How does a small protein grip a surface made almost entirely of helices? Their backbone hydrogen bonds are largely spoken for, so a partner must work with side chains, covering greasy ones without stranding the charged and polar groups between them. That is the problem posed by this site on a spectrin alpha chain-like protein from Panagrolaimus sp. ES5.

Target sequence: NLKRQQALEIEVKANEPRINAIRVHLTKLRHSSGSNKALEQKAEGVLHNWDQLLSVSRQLALALDEARDLFEFNQAVERVYVWVREKNLLLNANDMGNDLEHCQALLDRLTGKHADQSVDEQTILNVNKLGQKLIKHGSDSSKEVQTKLNELNEAWSMIRGRMDAYKHELEAALAVHRFNRD

The binder is a 71-residue minibinder that lays two helices against the site.

Starting sequence: ERDRSEKSARRAYRRLKLRLKVLLAKFNIQLFDLEPELGGDGDDSHDVDDFREAMKRALEYLAREMAEEEE

This is the structural model for those sequences.
Amino acid sequence: NLKRQQALEIEVKANEPRINAIRVHLTKLRHSSGSNKALEQKAEGVLHNWDQLLSVSRQLALALDEARDLFEFNQAVERVYVWVREKNLLLNANDMGNDLEHCQALLDRLTGKHADQSVDEQTILNVNKLGQKLIKHGSDSSKEVQTKLNELNEAWSMIRGRMDAYKHELEAALAVHRFNRD
Amino acid sequence: ERDRSEKSARRAYRRLKLRLKVLLAKFNIQLFDLEPELGGDGDDSHDVDDFREAMKRALEYLAREMAEEEE
Repeated sequence: NLKRQQALEIEVKANEPRINAIRVHLTKLRHSSGSNKALEQKAEGVLHNWDQLLSVSRQLALALDEARDLFEFNQAVERVYVWVREKNLLLNANDMGNDLEHCQALLDRLTGKHADQSVDEQTILNVNKLGQKLIKHGSDSSKEVQTKLNELNEAWSMIRGRMDAYKHELEAALAVHRFNRD
Repeated sequence: ERDRSEKSARRAYRRLKLRLKVLLAKFNIQLFDLEPELGGDGDDSHDVDDFREAMKRALEYLAREMAEEEE
């Protein structure tokens, strides 16, 4: 869609030299006090509609770009919330492990190579960057985007804090299990 | 309900798209008024590229008519 709109703009603009020639001729005809007002009015109408066509085409390209960015932003926000919900479910189970091996497995799942890192700090930074771009444009959606960013950043801070606390509790439980084995 | 801003943006996009279609139609009508033989003289093509060439020819025709009036 965006590429299709950009191609249209290029094709329309390819006629700009011919439009410019008409502008020059119109200026000359007006100064010569010509008797051909019908031709002047036709040229004026063509130039007016050309200017409107360019203006609306540019506005449409910008609106399409903003609509795509807004869609991508909302999708990214939804992905983060799905991830956060899944982590909260894991944490709500409050599983500290029954023995050394269980506790180690829980800790490995939380912090190891098998940890779910589909959402990380870079993800949050990217969502904030896209949101700020949308806000900078000053569209009707700016306040809603700002609200979503504020809520997202708060949810991220909270889940990161909860996961860190759980990690420390698991590490403490692991230390106790090791001591008891020994 | 969570996509209210997306719905608003989509409506704005549709309004602009409709406005563009109306302007293209009006502009094409004006082009036919300028060149009486725009679609008839050897122009049997059904191709969208032929519309682009028709615009070029009509604008050049108008420029030539205006230049002739200046002499």

Every structure and binding outcome here comes from computation, and none has been measured. Each round mutates the binder and compares it with the running best, initially the starting design.

Round 1. What happens with Y13L and L23T in the first helix and E70V at the end of the second?

Result: Predicted affinity increases, and this becomes the running best. Tyr13 lay against target Leu60 and Leu64, whereas Leu13 meets Ala63 and Leu64. Thr23 keeps target Gln52 and Leu53 but lets go of Val56. Val70 gives up a hydrogen bond to target His25 while staying on Lys28 and Leu29, and binder Arg19 gains one to target Gln59. Compact side chains may suit these spots, but no single mutation can take the credit.

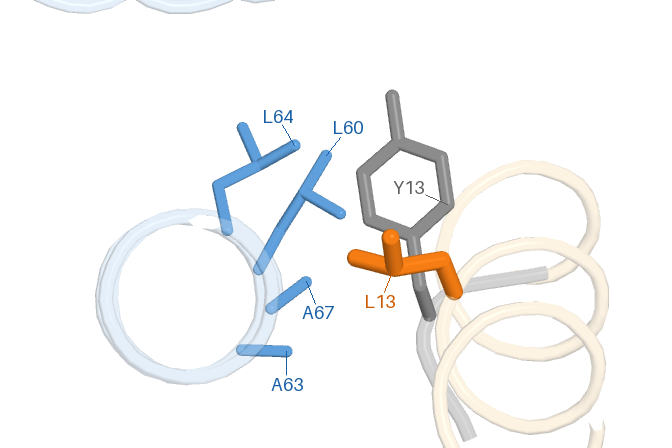
Y13L beside target Leu60, Ala63, Leu64 and Ala67, with the old side chain gray, the new one orange and target residues blue. Each close-up shows one of several predicted models, with close polar atoms joined by dashes; some don't hold up in repeat predictions, and the text doesn't count them.

Round 2. How does the design respond to L24E and F27E in the first helix, with G replacing a charge in the second through E65G?

Result: It ranks far worse and has no reliable binding pose. Leu24 touched target Leu53, Phe27 covered Val46, Asn49, Trp50 and Leu53, and Glu65 rested on Leu39. Burying carboxylates against a mostly nonpolar patch is probably costly, and glycine may also loosen the helix.

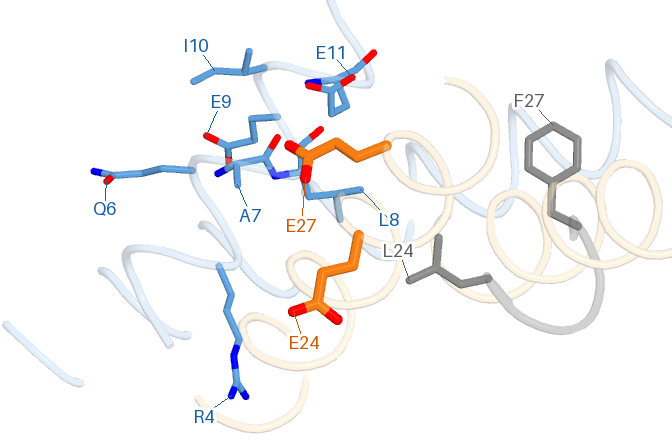
F27E and L24E laid onto the earlier pose, with target residues including Ala7, Leu8, Ile10 and Glu11.

Round 3. What follows from S5K, L59Q and M66K, spread over both helices?

Result: Predicted affinity decreases sharply. The pose changes, and none of the new residues holds a steady contact. Ser5 had hydrogen-bonded to target Glu144, while Leu59 and Met66 covered a stretch including target Ile19, Ile22, Leu26 and Leu29. Polar replacements plausibly suit that greasy stretch poorly.

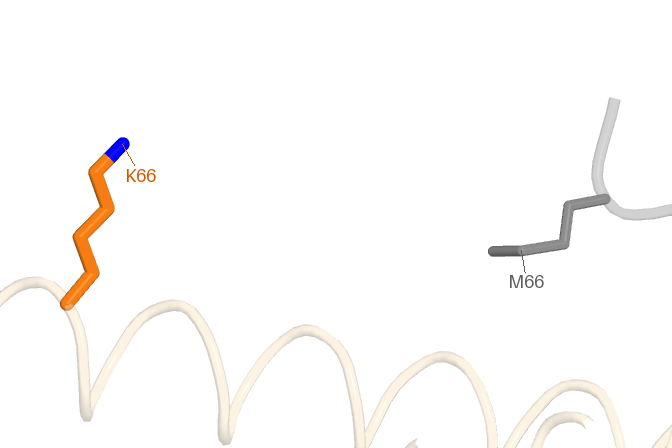
M66K with the old binder laid onto the new pose, where no target residue is close enough to draw.

Round 4. What does an aromatic ring do late in the first helix, with L34Y?

Result: The variant ranks better and takes over as the running best. Leu34 touched target Lys42, yet Tyr34 has no lasting contact. Elsewhere, target Asn49 trades its hydrogen bond with binder Gln30 for one involving the backbone at Thr23, and gains contact with binder Lys26. These shifts do not clearly explain the gain.

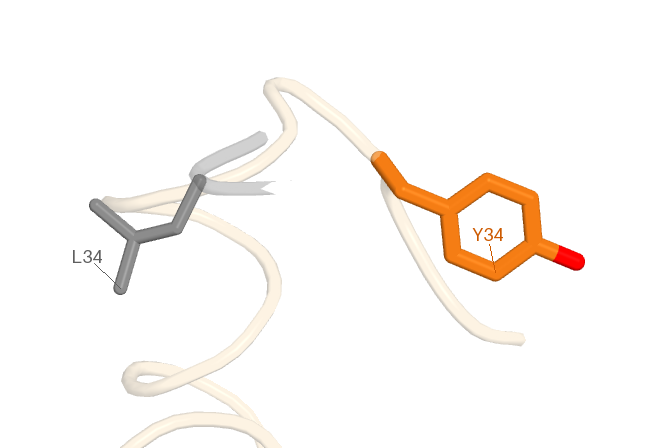
L34Y with the old binder laid onto the new pose, with no target residue near enough to show.

Round 5. How does L20M, a longer, unbranched side chain midway along the first helix, fare?

Result: It is predicted to weaken binding greatly. Leu20 sat against target Leu8 and Val56. Met20 keeps both and adds Leu53 and Ser57, while binder Ala63 loses target Ile22. Touching more residues need not mean fitting better, and leucine's shape may matter here.

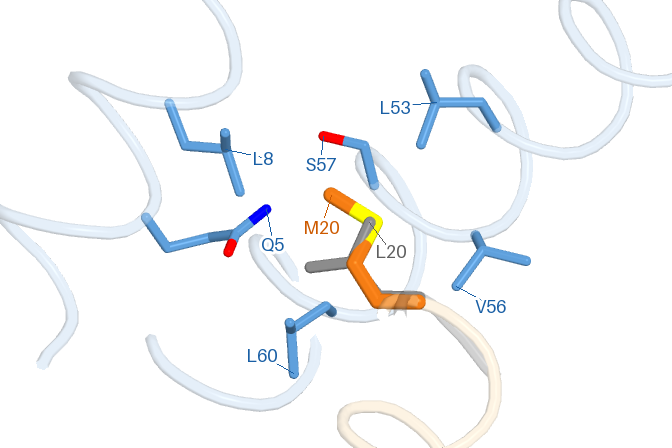
L20M among target Gln5, Leu8, Leu53, Val56, Ser57 and Leu60.

Round 6. What about S5P, near the start of the first helix?

Result: Predicted affinity falls steeply. Ser5 hydrogen-bonded to target Glu144 through both side chain and backbone. Pro5 touches Glu144 and Leu70, but has neither a hydroxyl nor a backbone NH to donate. Losing those bonds is a likely cause, though contacts with target Asn49 also slip.

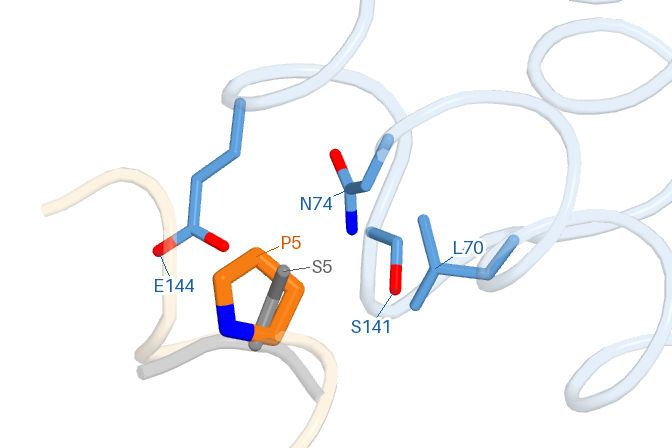
S5P near target Leu70, Asn74, Ser141 and Glu144.

Round 7. What comes of reversing a charge in the second helix with R52E?

Result: The design ranks far worse, with no dependable pose. Arg52 lay against target Leu8 and formed a salt bridge with Glu11. Glutamate presumably turns that attraction into repulsion.

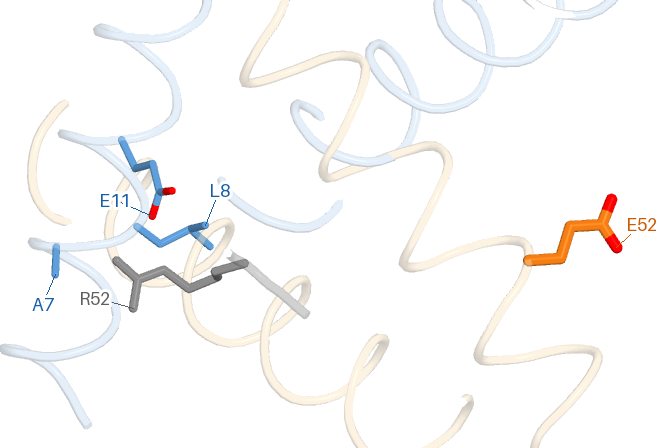
R52E laid onto the earlier pose, beside target Ala7, Leu8 and Glu11.

Round 8. How do three beta-branched residues, from L20I, M55V and E69I, affect the design?

Result: Predicted affinity decreases greatly, and the pose becomes uncertain. Leu20 had met target Leu8 and Val56, Met55 had reached Glu11 and Leu53, and Glu69 had hydrogen-bonded to Asn36. Branching near the backbone shortens reach and can strain helices, but the mutations cannot be judged separately.

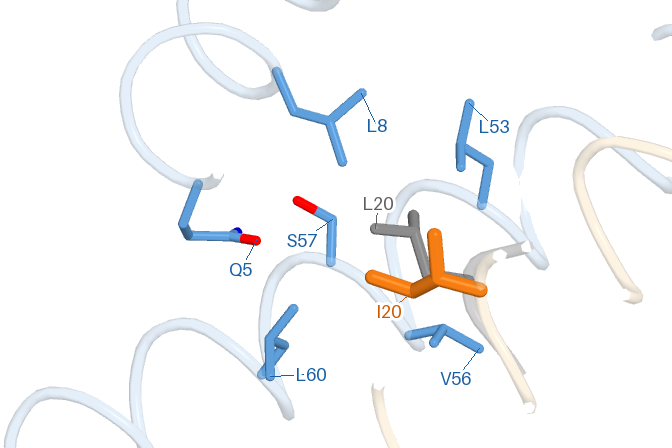
L20I with target Gln5, Leu8, Leu53, Val56, Ser57 and Leu60.

Round 9. What if K26H, F27I and Q30L remodel neighbouring turns of the first helix?

Result: The trio ranks far worse and yields no trustworthy pose. Lys26 had touched target Asn49, and Gln30 had hydrogen-bonded to the backbone of Val46, which a leucine side chain cannot do. Isoleucine is nonpolar but may be too small to replace the Phe27 ring against target Trp50.

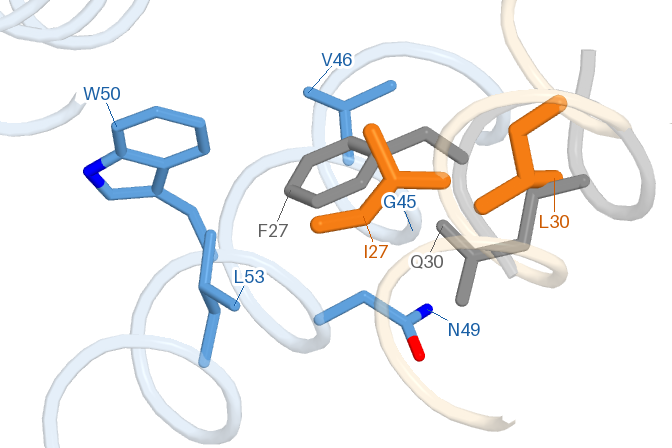
F27I and Q30L by target Gly45, Val46, Asn49, Trp50 and Leu53.

Round 10. What does a positive charge do in the first helix, with L20K?

Result: Binding is predicted to weaken severely, and no convincing pose emerges. The charge replaces a leucine nestled against target Leu8 and Val56, where shedding its water would be expensive. Since methionine also ranks far worse, both shape and polarity appear to count.

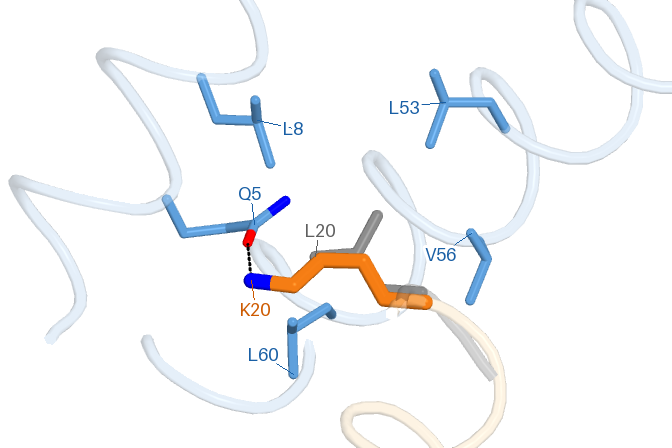
L20K near target Gln5, Leu8, Leu53, Val56 and Leu60.

Round 11. And a positive charge earlier in that helix, with S8R?

Result: Predicted affinity is about the same, so the running best stays. Ser8 had no stable contact. Arg8 forms a salt bridge with target Glu144, while binder Glu65 loses target Leu39. An ion pair at the rim may barely repay the cost of displacing water.

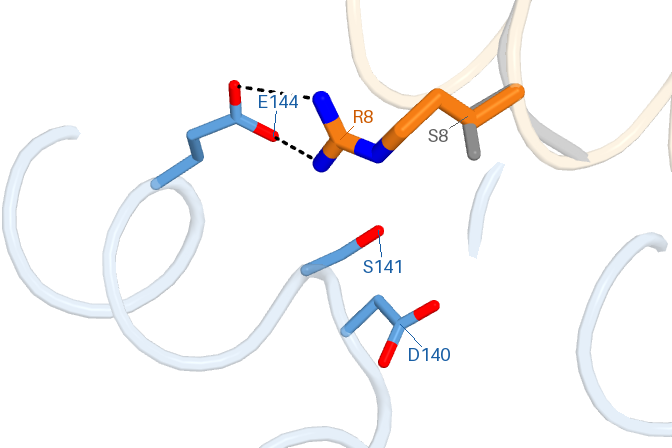
S8R beside target Asp140, Ser141 and Glu144.

Round 12. Where do S5F, E6T and F27K, all in the first helix, leave the design?

Result: It ranks far worse, without a reliable pose. Phe5 lacks the hydroxyl that bonded to target Glu144, and Thr6 may not reach Asn74 as Glu6 did. Lys27 brings charge to the patch around target Trp50. Any of these could contribute.

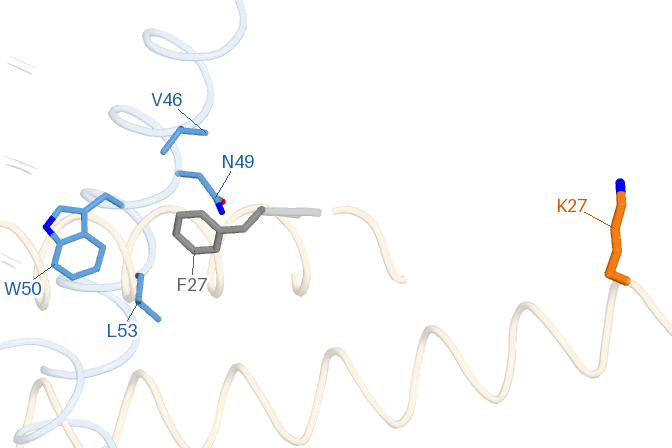
F27K laid onto the earlier pose, with target Val46, Asn49, Trp50 and Leu53.

Round 13. What is the effect of L13V and F27H in the first helix, plus E60V in the second?

Result: Predicted affinity drops a long way, and the pose is unresolved. Valine offers less reach than Leu13 toward target Ala63 and Leu64, and histidine is smaller and more polar than Phe27. Val60 cannot keep the salt bridge to target Arg18. The loss may be shared among them.

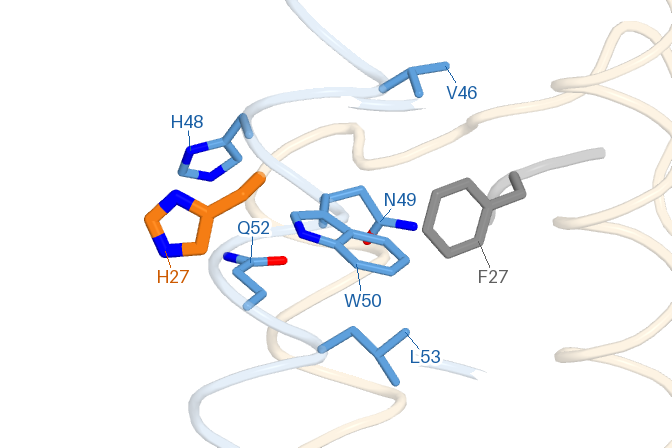
F27H laid onto the earlier pose, with target residues including Val46, Asn49, Trp50 and Leu53.

Round 14. How does a small polar residue serve in the second helix, with M55S?

Result: This mutation is predicted to weaken binding substantially. Met55 spanned target Glu11 and Leu53, whereas Ser55 only hydrogen-bonds to Asn15. Binder Phe27 also loses target Leu53. The new bond apparently cannot replace a long side chain filling the space between helices.

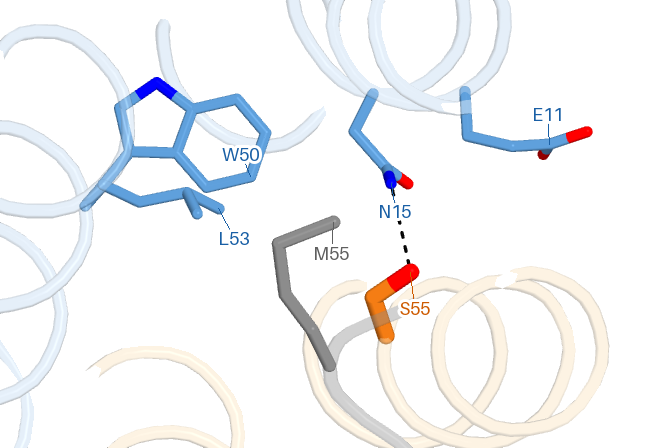
M55S among target Glu11, Asn15, Trp50 and Leu53.

Round 15. What about three swaps to related residues, T23S, F27Y and R52K?

Result: Together they rank far worse, and no firm pose is found. Serine drops a methyl from Thr23, which touched target Gln52 and Leu53. Tyrosine adds a hydroxyl to the ring that lay against target Trp50, and lysine keeps the charge facing Glu11 but alters its geometry. Similar chemistry may still fit differently, though no one swap is isolated.

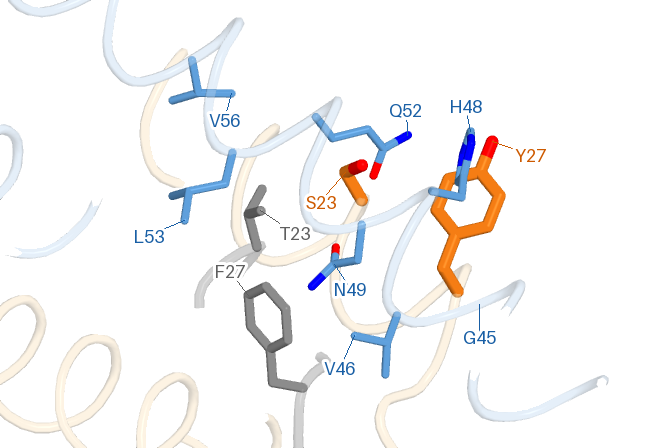
F27Y and T23S laid onto the earlier pose, with target residues including Val46, Asn49, Gln52 and Leu53.

Round 16. What happens with N28Q in the first helix and E35Y and L38V in the connecting loop?

Result: Predicted affinity increases, giving a new running best. Positions 28 and 38 make no steady target contact before or after. Unlike Glu35, Tyr35 rests on target Lys42, now joined by binder Tyr34, and binder Gln30 regains its hydrogen bond to target Asn49. Rings against lysine's long chain plausibly help, but the gain belongs to the set.

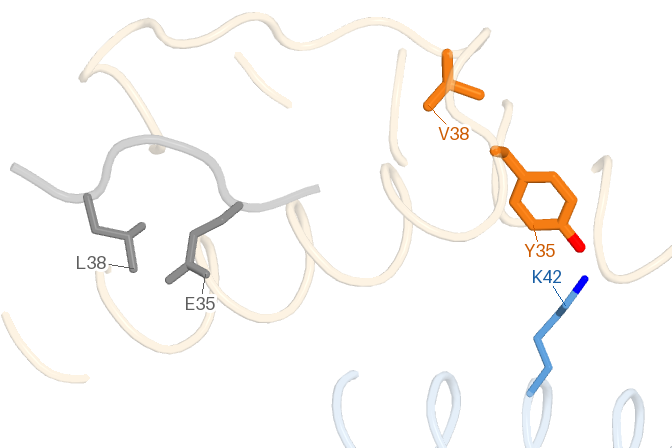
E35Y and L38V near target Lys42, with the old binder laid onto the new pose.

Round 17. How do L13A and L20K in the first helix combine with A54E in the second?

Result: The variant ranks far worse. Ala13 only grazes target Leu60 and Leu64, where Leu13 sat against Ala63 and Leu64. Lys20 hydrogen-bonds to target Gln5 and lies along Leu8, Val56 and Leu60, while position 54 stays out of contact. Lysine thus finds a partner but probably remains costly in these greasy surroundings.

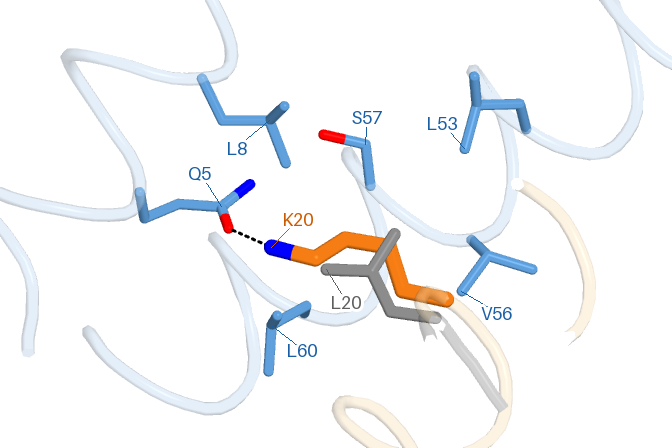
L20K with target Gln5, Leu8, Leu53, Val56, Ser57 and Leu60.

Round 18. What does moving a methyl branch do in the first helix, with L16I?

Result: The ranking is essentially unchanged, and Leu16 is kept. Both side chains contact target Gln59 and Leu60, suggesting that this spot accepts either shape.

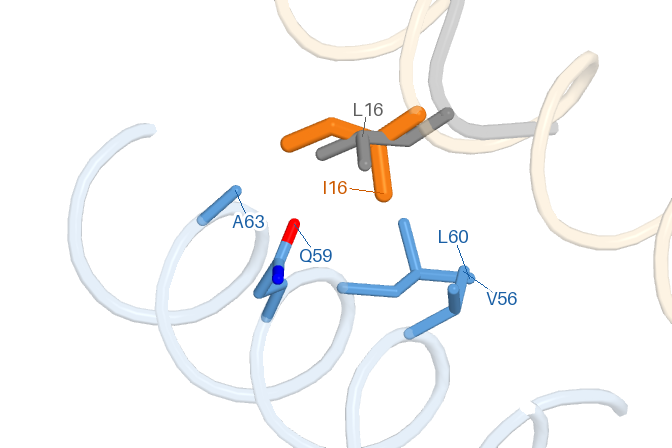
L16I beside target Val56, Gln59, Leu60 and Ala63.

The overall best is the round 16 design, carrying Y13L, L23T, N28Q, L34Y, E35Y, L38V and E70V. It ranks far better than the start, and its interface is predicted with confidence.

Final sequence: ERDRSEKSARRALRRLKLRLKVTLAKFQIQLFDYYPEVGGDGDDSHDVDDFREAMKRALEYLAREMAEEVE

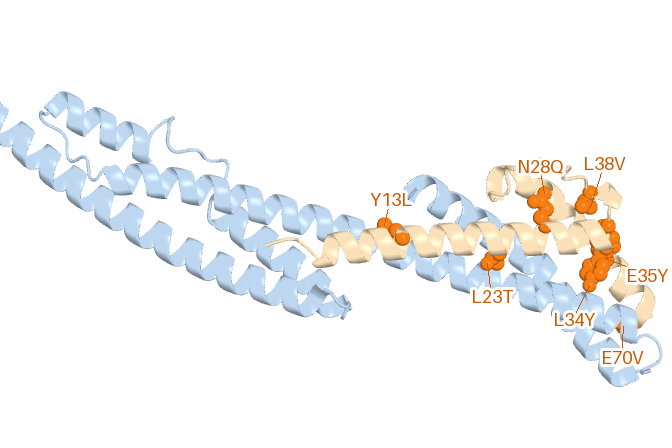
The final complex, with the target pale blue, the binder pale orange and side chains that differ from the start as orange spheres.

So what does this target want? The predictions favor a well-fitted nonpolar core, with binder Leu20 against target Leu8 and Val56, and a long side chain, Met55, near target Trp50. They also favor keeping binder Phe27 on that tryptophan, Leu13 on target Leu64, and Leu59 and Met66 along target Ile22, although these were changed only alongside other residues.

Around the core, the predictions favor matched polar partners: binder Ser5 with target Glu144, and binder Arg52 near target Glu11. The best design also pairs binder Glu60 with target Arg18 and sets two tyrosines against target Lys42. They disfavor charge in the core, proline at binder position 5, an acid at 52, and trading a snug nonpolar fit for one more hydrogen bond.